The target is a bacterial lipopolysaccharide-assembly protein, or possibly one domain of it.

Target sequence: MAFSGCIRYSFTGSTLPSHIKTVSIPLVENTTAEIGIEEKLRDQVYNAYTGLNVLSVVQDNGDADLRIRVIVYANVPDEYDASGNVKTYKVTITAQVAFVDTKENKAIFEDTITGSGIYDHRTENVDTGIGIALGMLKESIINNTVSGW

The starting design is a 72-residue helical minibinder: DDIFDNDEDFDIFKILTKIMKKILPGKEAKKYIKHAKKIAKKYRKGKVSKKYVIEYAIQLSIRFLIRKLLQQ

The predicted pose of the binder on its target:
């Protein structure tokens, strides 16, 4: 039952240092052949920070620097119909993310994260899958930078 | 249109756009211009800095050139 006590004492919230009030989001790097997903991701993250009012997004010299590098894009068959034709595709997008305290020059959070989105290619298009995958990346970034771990 | 007519700091953006319009096939050139216009709009809205726009244009140009090379 010590484990129940540990759960009650578990990490319960954001641990952002109190001096971090602004974030800068430099150019999102994209090493993949799918041009434009990097700016879509930046837009989603930018809008998420703006909507939360925990951190203010600045153009340069934020208290924290959010560095993102998209390294994998894949769009592969996921599900087949009864005739053996592809019904759905799965988009997978992987990014390296670092949230750096610029005064201490120290990563508060650093990880490689993956998002995925499934779309029915007969009724939808790849942009649906991309949107879902990028949404998952954005949620992971927000949860790891302004929410509890 | 010339989105940065009155700003000398954007000469490299204008040069890259002009070069890419000449080098890329017409369909790809239109895609490049679409992305370039989107980033210029973000600049006018104050969402990105001048430095950001230049860095973006360089990355965009490299990605389109790699795609052109690989399609040959």
């Amino acid at each position: 039952m010590a484990f129940s006590g540990c759960i009650r004492y578990s990490f319960t919230g954001s641990t952002l240092p109190s001096h971090i009030k602004t974030v800068s989001i430099p150019l999102v790097e994209n090493t993949t052949a799918e041009i434009g997903i990097e700016e879509k991701l930046r837009d989603q993250v930018y809008n998420a920070y703006t909507g939360l009012n925990v951190l203010s997004v600045v153009q340069d010299n934020g208290d924290a620097d959010l560095r993102i590098r998209v390294i994998v894009y894949a769009n592969v068959p996921d599900e087949y119909d009864a005739s053996g034709n592809v019904k759905t595709y799965k988009v997978t997008i992987t990014a390296q993310v670092a949230f750096v305290d610029t005064k201490e020059n120290k990563a508060i959070f650093e990880d490689t994260i993956t998002g995925s989105g499934i779309y029915d290619h007969r009724t939808e298009n790849v942009d649906t899958g991309i949107g879902i995958a990028l949404g998952m990346l954005k949620e992971s970034i927000i949860n790891n930078t302004v929410s509890g771990w | 249109d010339d989105i940065f007519d009155n700003d000398e700091d954007f000469d490299i953006f204008k040069i890259l756009t002009k070069i890419m319009k000449k080098i890329l096939p017409g369909k790809e050139a239109k895609k490049y211009i679409k992305h370039a216009k989107k980033i210029a709009k973000k600049y006018r809205k104050g969402k990105v800095s001048k430095k950001y726009v230049i860095e973006y244009a360089i990355q965009l140009s490299i990605r389109f050139l790699i795609r052109k090379l690989l399609q040959q």

The site on the target combines a helical surface, carrying E38, E39, R42, D43, Y46 and N47, with loops spanning I25 to G36 and Q59 to D60. The binder approaches it with helix 2, helix 3 and the loop between them. All structures and changes in binding described here are computed, and none is measured in the laboratory. Each mutant is built on and compared with the baseline, the best design so far, and mutations always refer to the binder.

## Mutant 1: R67L

R67, in helix 3, rests against the target's I35. Replacing it with leucine is predicted to be tolerated, with about no change, and the baseline stays. L67 keeps the contact with I35 and also reaches the target's A33. This suggests that arginine contributes here through its hydrocarbon stem, a role leucine can fill without a charge.

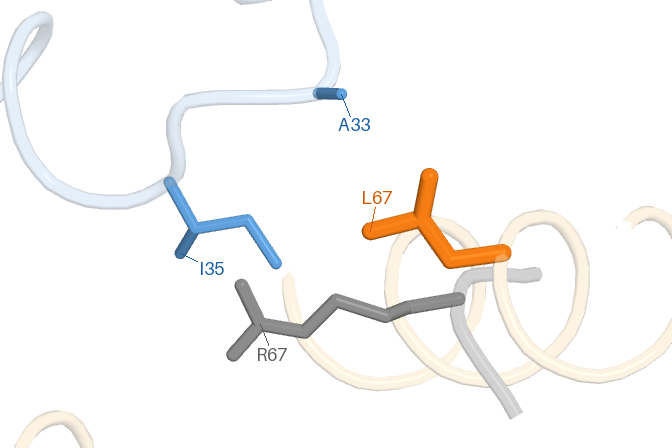
R67L beside target A33 and I35, with the old side chain gray, the new one orange and target residues blue. Here and below, any dashes link polar atoms that lie close in one sampled model; a bond that most other predictions lack is treated as absent in the text.

## Mutant 2: E55D, Q59M, F64Q

All three positions lie in helix 3. E55 grazes the target's L27, Q59 lies against L27 and hydrogen-bonds to the backbone of V28 and N30, and F64 contacts I35. The mutant underperforms in silico. D55 still grazes L27 and Q64 still meets I35, while M59 touches the target's L27, E29 and E38 without hydrogen-bonding. Losing those backbone bonds, or putting an amide against nonpolar I35, could each be responsible.

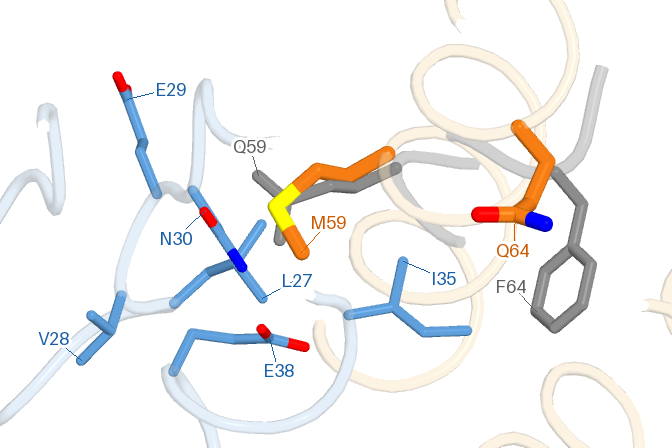
Q59M and F64Q near target L27, V28, N30, I35 and E38.

## Mutant 3: S49F, Q59N, R63E

The binder's loop residue S49 touches the target's Q59. In helix 3, Q59 bonds to the target backbone at V28 and N30, and R63 does so at T31 and T32 while leaning on I35. The combination is predicted to be severely damaging. No reliable binding pose emerges, so the new contacts are unknown. Added bulk, a shorter amide and a reversed charge are all plausible causes.

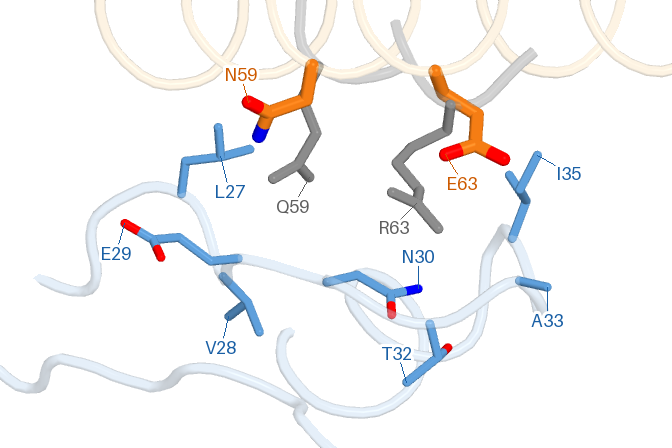
Q59N and R63E laid onto the baseline pose, near target V28, N30, T32 and I35.

## Mutant 4: H35V

From helix 2, H35 lies against the target's I35. Valine in its place is predicted to diminish binding. V35 only brushes the target's G36, and new contacts elsewhere, including a salt bridge from binder K31 to target E34, do not make up the difference. Although valine is more hydrophobic, it is probably too short to cover I35 as the ring does.

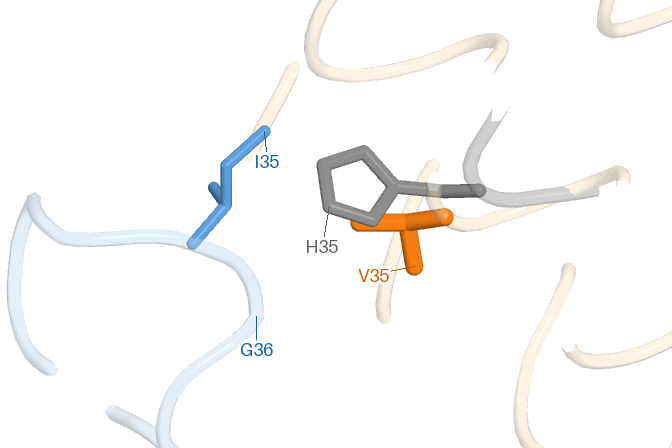
H35V beside target I35 and G36.

## Mutant 5: Y52R, L60K, F64L

These mutations fall in helix 3. Y52 nestles among the target's P26, L27, E39 and R42, hydrogen-bonding to the last two. L60 skims target I35, and F64 rests on it. This mutant underperforms badly in silico and cannot be placed on the target with confidence. Y52R is a natural suspect, since it removes a well-connected ring and may bring a positive charge near target R42, but its effect is not isolated.

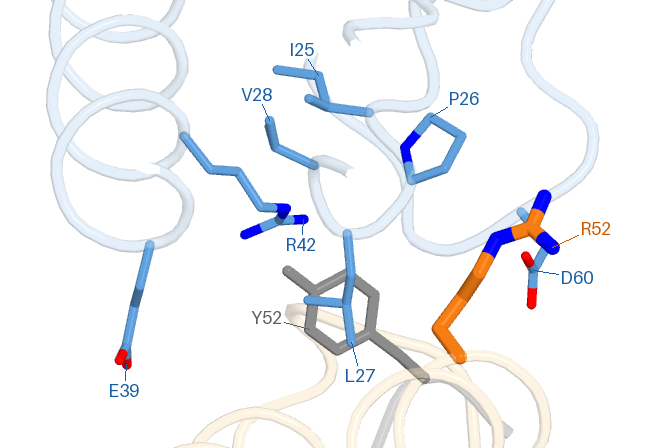
Y52R among target P26, L27, E39 and R42.

## Mutant 6: K47R

K47, in the binder's loop, lies against the target's Y46. The change to arginine is predicted to be advantageous, and this mutant becomes the baseline. R47 contacts the same tyrosine, so the contacts alone do not explain the gain. A flat guanidinium group may sit against an aromatic ring better than lysine's amine does.

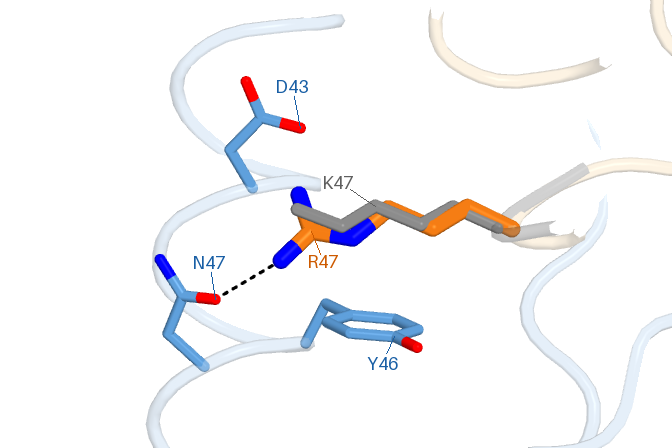
K47R near target D43, Y46 and N47.

## Mutant 7: D11F, I39M, R63K

D11, in helix 1, has no lasting contact with the target, and I39, in helix 2, only just reaches target E39. R63 hydrogen-bonds to the target backbone at N30, T31 and T32 and touches T31 and I35. Together the mutations are predicted to boost binding, and all three join R47 in the baseline.

F11 makes no stable contact either, but M39 now settles against E39. K63 keeps the backbone bonds to N30 and T32 and lies against N30 and I35. Methionine's longer reach may help while lysine preserves a hydrogen-bond donor, though no single mutation can be credited.

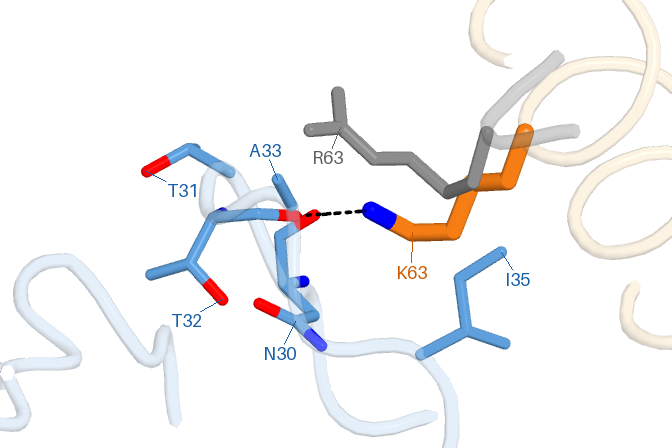
R63K beside target N30, T31, T32 and I35.

## Mutant 8: K38N, Q59R, F64M

K38, in helix 2, makes no persistent contact. In this baseline, the binder's Q59 rests on target L27, and F64 on I35. The mutations are predicted to diminish binding sharply. N38 stays clear of the target and R59 still meets L27, but M64 loses I35. Binder K31 and Y32 now touch I35, and binder S49 loses a hydrogen bond to target D60, hinting that the binder has shifted unfavorably.

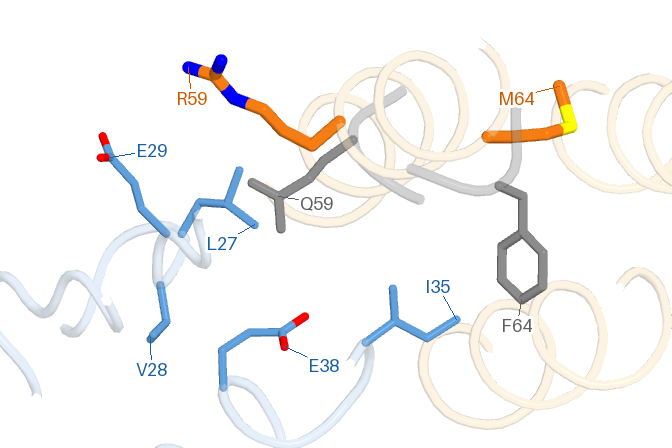
Q59R and F64M near target L27, E29, I35 and E38.

## Mutant 9: R67Y

R67 still leans on the target's I35. Tyrosine at this position underperforms in silico. Y67 finds no lasting contact with the target. Since leucine is tolerated here in the starting design, the likely problem is shape: an aliphatic chain can settle against I35 where a rigid ring cannot.

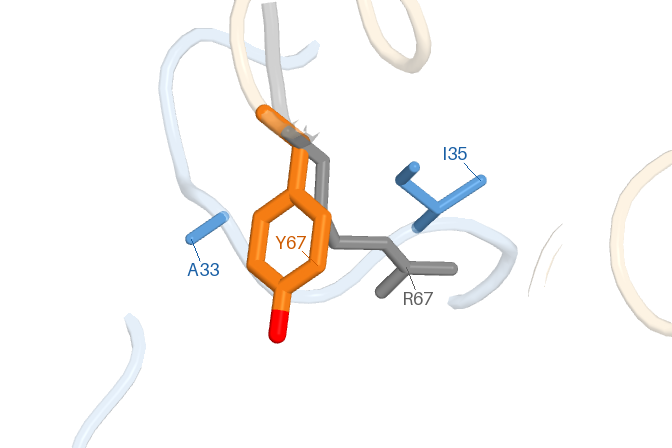
R67Y near target A33 and I35.

## Mutant 10: F13P, F64M, R67Q

F13, in helix 1, has no regular contact with the target, whereas F64 and R67 both touch its I35. This set is predicted to be damaging. None of the new side chains holds a contact, although binder Y32 now meets I35. Weaker cover of I35 from helix 3 is a likely cause, and proline may also disturb helix 1.

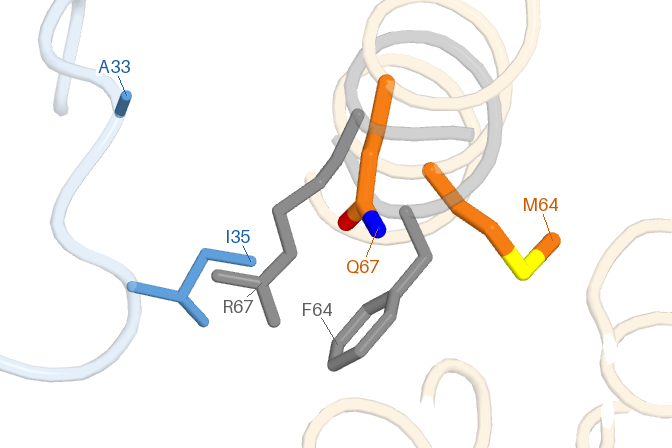
F64M and R67Q near target A33 and I35.

## Mutant 11: F13P, Q59R, F64M

Here F13, which lacks a stable contact, changes along with the binder's Q59 and F64, which meet target L27 and I35 respectively. In silico, the mutant underperforms by a wide margin. R59 retains L27, M64 again loses I35, and binder K31 and Y32 touch I35 instead. The loss exceeds that of mutant 10, which differs only in having R67Q rather than Q59R, so arginine at 59 appears the costlier change.

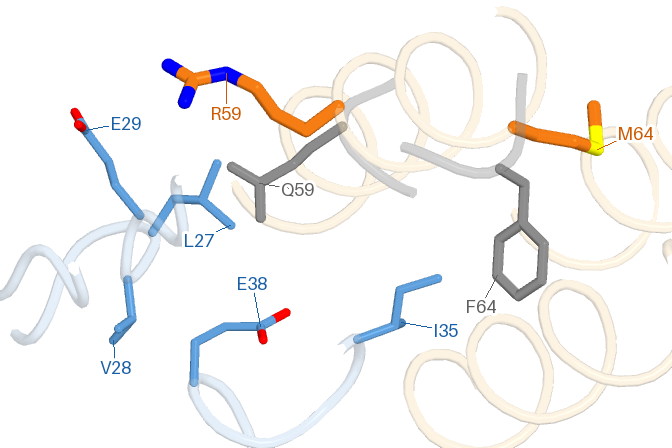
Q59R and F64M with target L27, V28, E29, I35 and E38.

## Mutant 12: K63E

K63 hydrogen-bonds to the target backbone at N30 and T32 and lies against N30 and I35. Reversing its charge is predicted to diminish binding. E63 still touches I35, but the hydrogen bonds are gone and its carboxylate sits near the target's E38. Glutamate cannot donate to backbone carbonyls as lysine and arginine can, and repulsion probably adds to the cost.

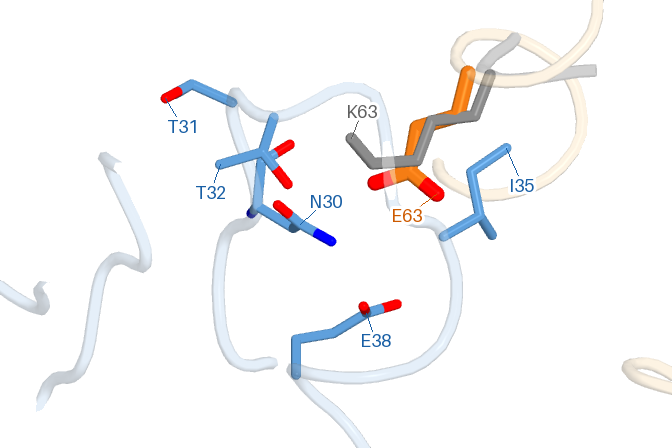
K63E near target N30, T32, I35 and E38.

## Mutant 13: R47M, V48L, F64M

In the current baseline, R47 lies against target Y46 and hydrogen-bonds to N47. Its loop neighbor V48 makes a backbone hydrogen bond with target Q59, and F64 contacts I35. The three mutations are predicted to be highly damaging. M47 only skims target Q59, L48 skims R42 and Q59, and M64 leaves I35. The bonds from binder S49 to target D60 and binder Y52 to target R42 also disappear, suggesting that the loop and helix 3 both lose their seating.

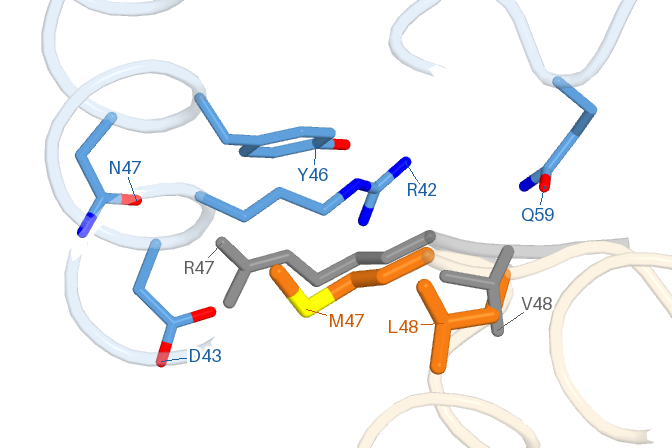
R47M and V48L near target R42, Y46, N47 and Q59.

## Mutant 14: V48G

V48 engages the target's Q59 through a backbone hydrogen bond. Glycine here underperforms in silico. G48 loses the bond and only brushes Q59, while binder R47 gains a backbone bond to target R42. Valine's branched side chain probably holds the loop in a suitable shape, which flexible glycine does not maintain.

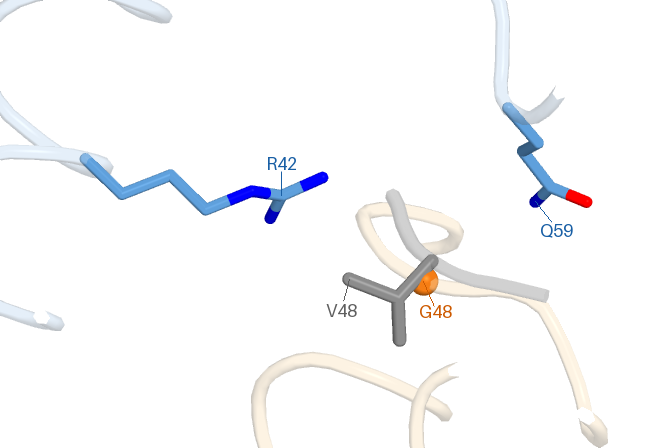
V48G near target R42 and Q59.

## Mutant 15: S49H

S49 touches the target's Q59 and hydrogen-bonds to D60. Histidine in this loop position is predicted to diminish binding greatly. H49 presses against both residues without the hydrogen bond, and binder V48 loses its backbone bond to target Q59. The space seems to suit a small hydroxyl, with a ring pushing the loop out of position.

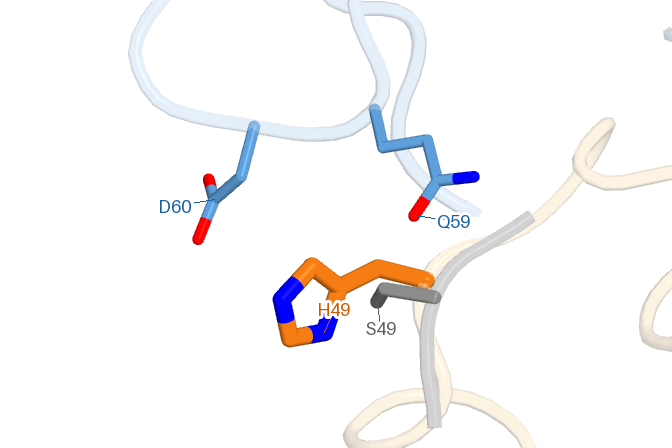
S49H beside target Q59 and D60.

## Mutant 16: M39Y, R47N, K63W

M39 rests on the target's E39, R47 engages its Y46 and N47, and K63 bonds to its backbone at N30 and T32. Changing all three is predicted to be very damaging. No dependable pose is found, leaving the cause uncertain. Bulky rings at 39 and 63 may not fit, and asparagine at 47 may be too short to reach Y46.

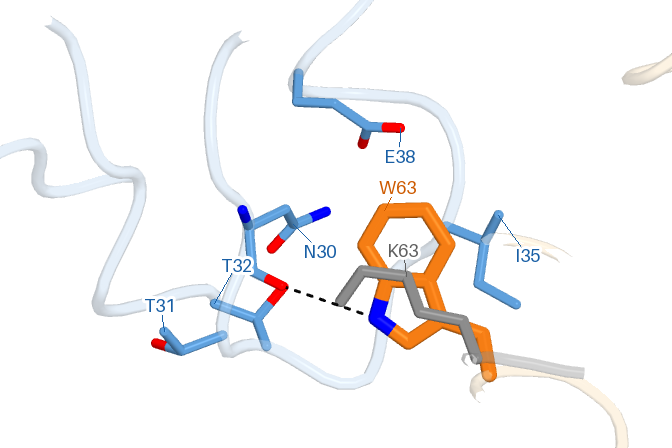
K63W near target N30, T31, T32, I35 and E38.

## Mutant 17: V48E

The baseline's V48 has a backbone hydrogen bond with the target's Q59. With glutamate in its place, the design underperforms in silico. E48 forms a salt bridge with target R42 but also approaches the like-charged E39. Binder R47 takes over the backbone bond to Q59 and loses its bond to target N47, while binder S49 loses its bond to D60. As with glycine, the loop appears to rearrange, and the salt bridge does not compensate.

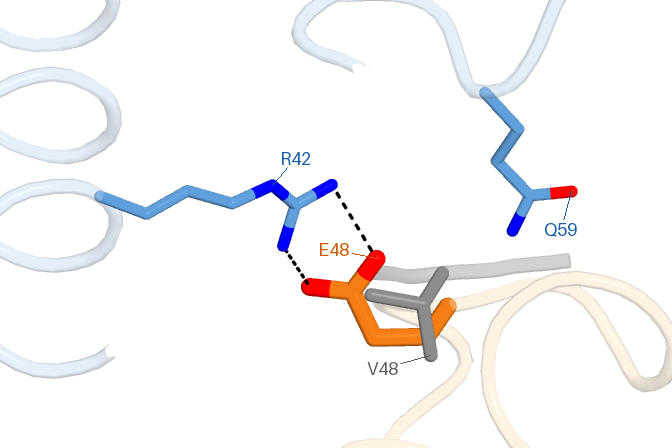
V48E near target R42 and Q59.

## What the target favors

The best design is mutant 7, which carries D11F, I39M, K47R and R63K and far outperforms the starting design in silico.

Final sequence: DDIFDNDEDFFIFKILTKIMKKILPGKEAKKYIKHAKKMAKKYRKGRVSKKYVIEYAIQLSIKFLIRKLLQQ

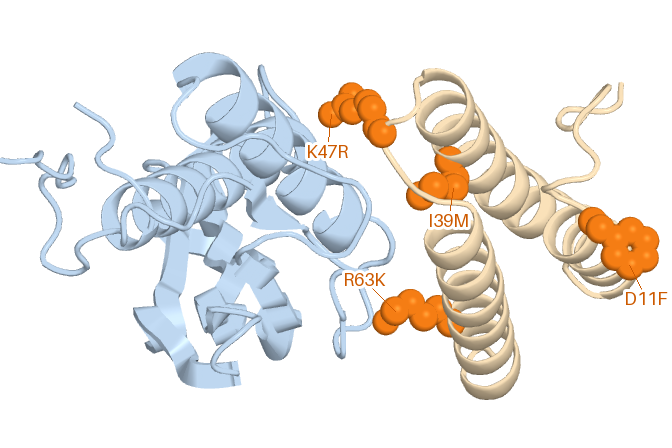
The final complex, with the target pale blue, the binder pale orange and side chains that differ from the start as orange spheres.

The predictions favor a binder that surrounds the target's I35. This calls for a side chain with the reach of histidine at binder position 35 and an aliphatic stretch, arginine or leucine, at 67. Phenylalanine at 64 is worth keeping, although it is never changed alone. Position 63 suits a long, positive donor, lysine or arginine, for the target backbone around N30 to T32.

In the middle of the modelled interface, binder Y52, Y56 and Q59 cover target L27, and Y52 hydrogen-bonds to target E39 and R42. Binder M39 rests on E39, and binder K42 forms salt bridges with E39 and D43. Evidence for these positions comes only from the structures and from combined mutations.

In the binder's loop, the predictions favor arginine at 47 against target Y46, valine at 48 to support the backbone bond to target Q59, and a small serine at 49 for target D60. They disfavor valine at 35, glycine or glutamate at 48, a bulky ring at 49, negative charge at 63, tyrosine at 67 and probably arginine at 59. A new contact is of little predicted value here when it comes at the expense of the loop's existing hydrogen bonds.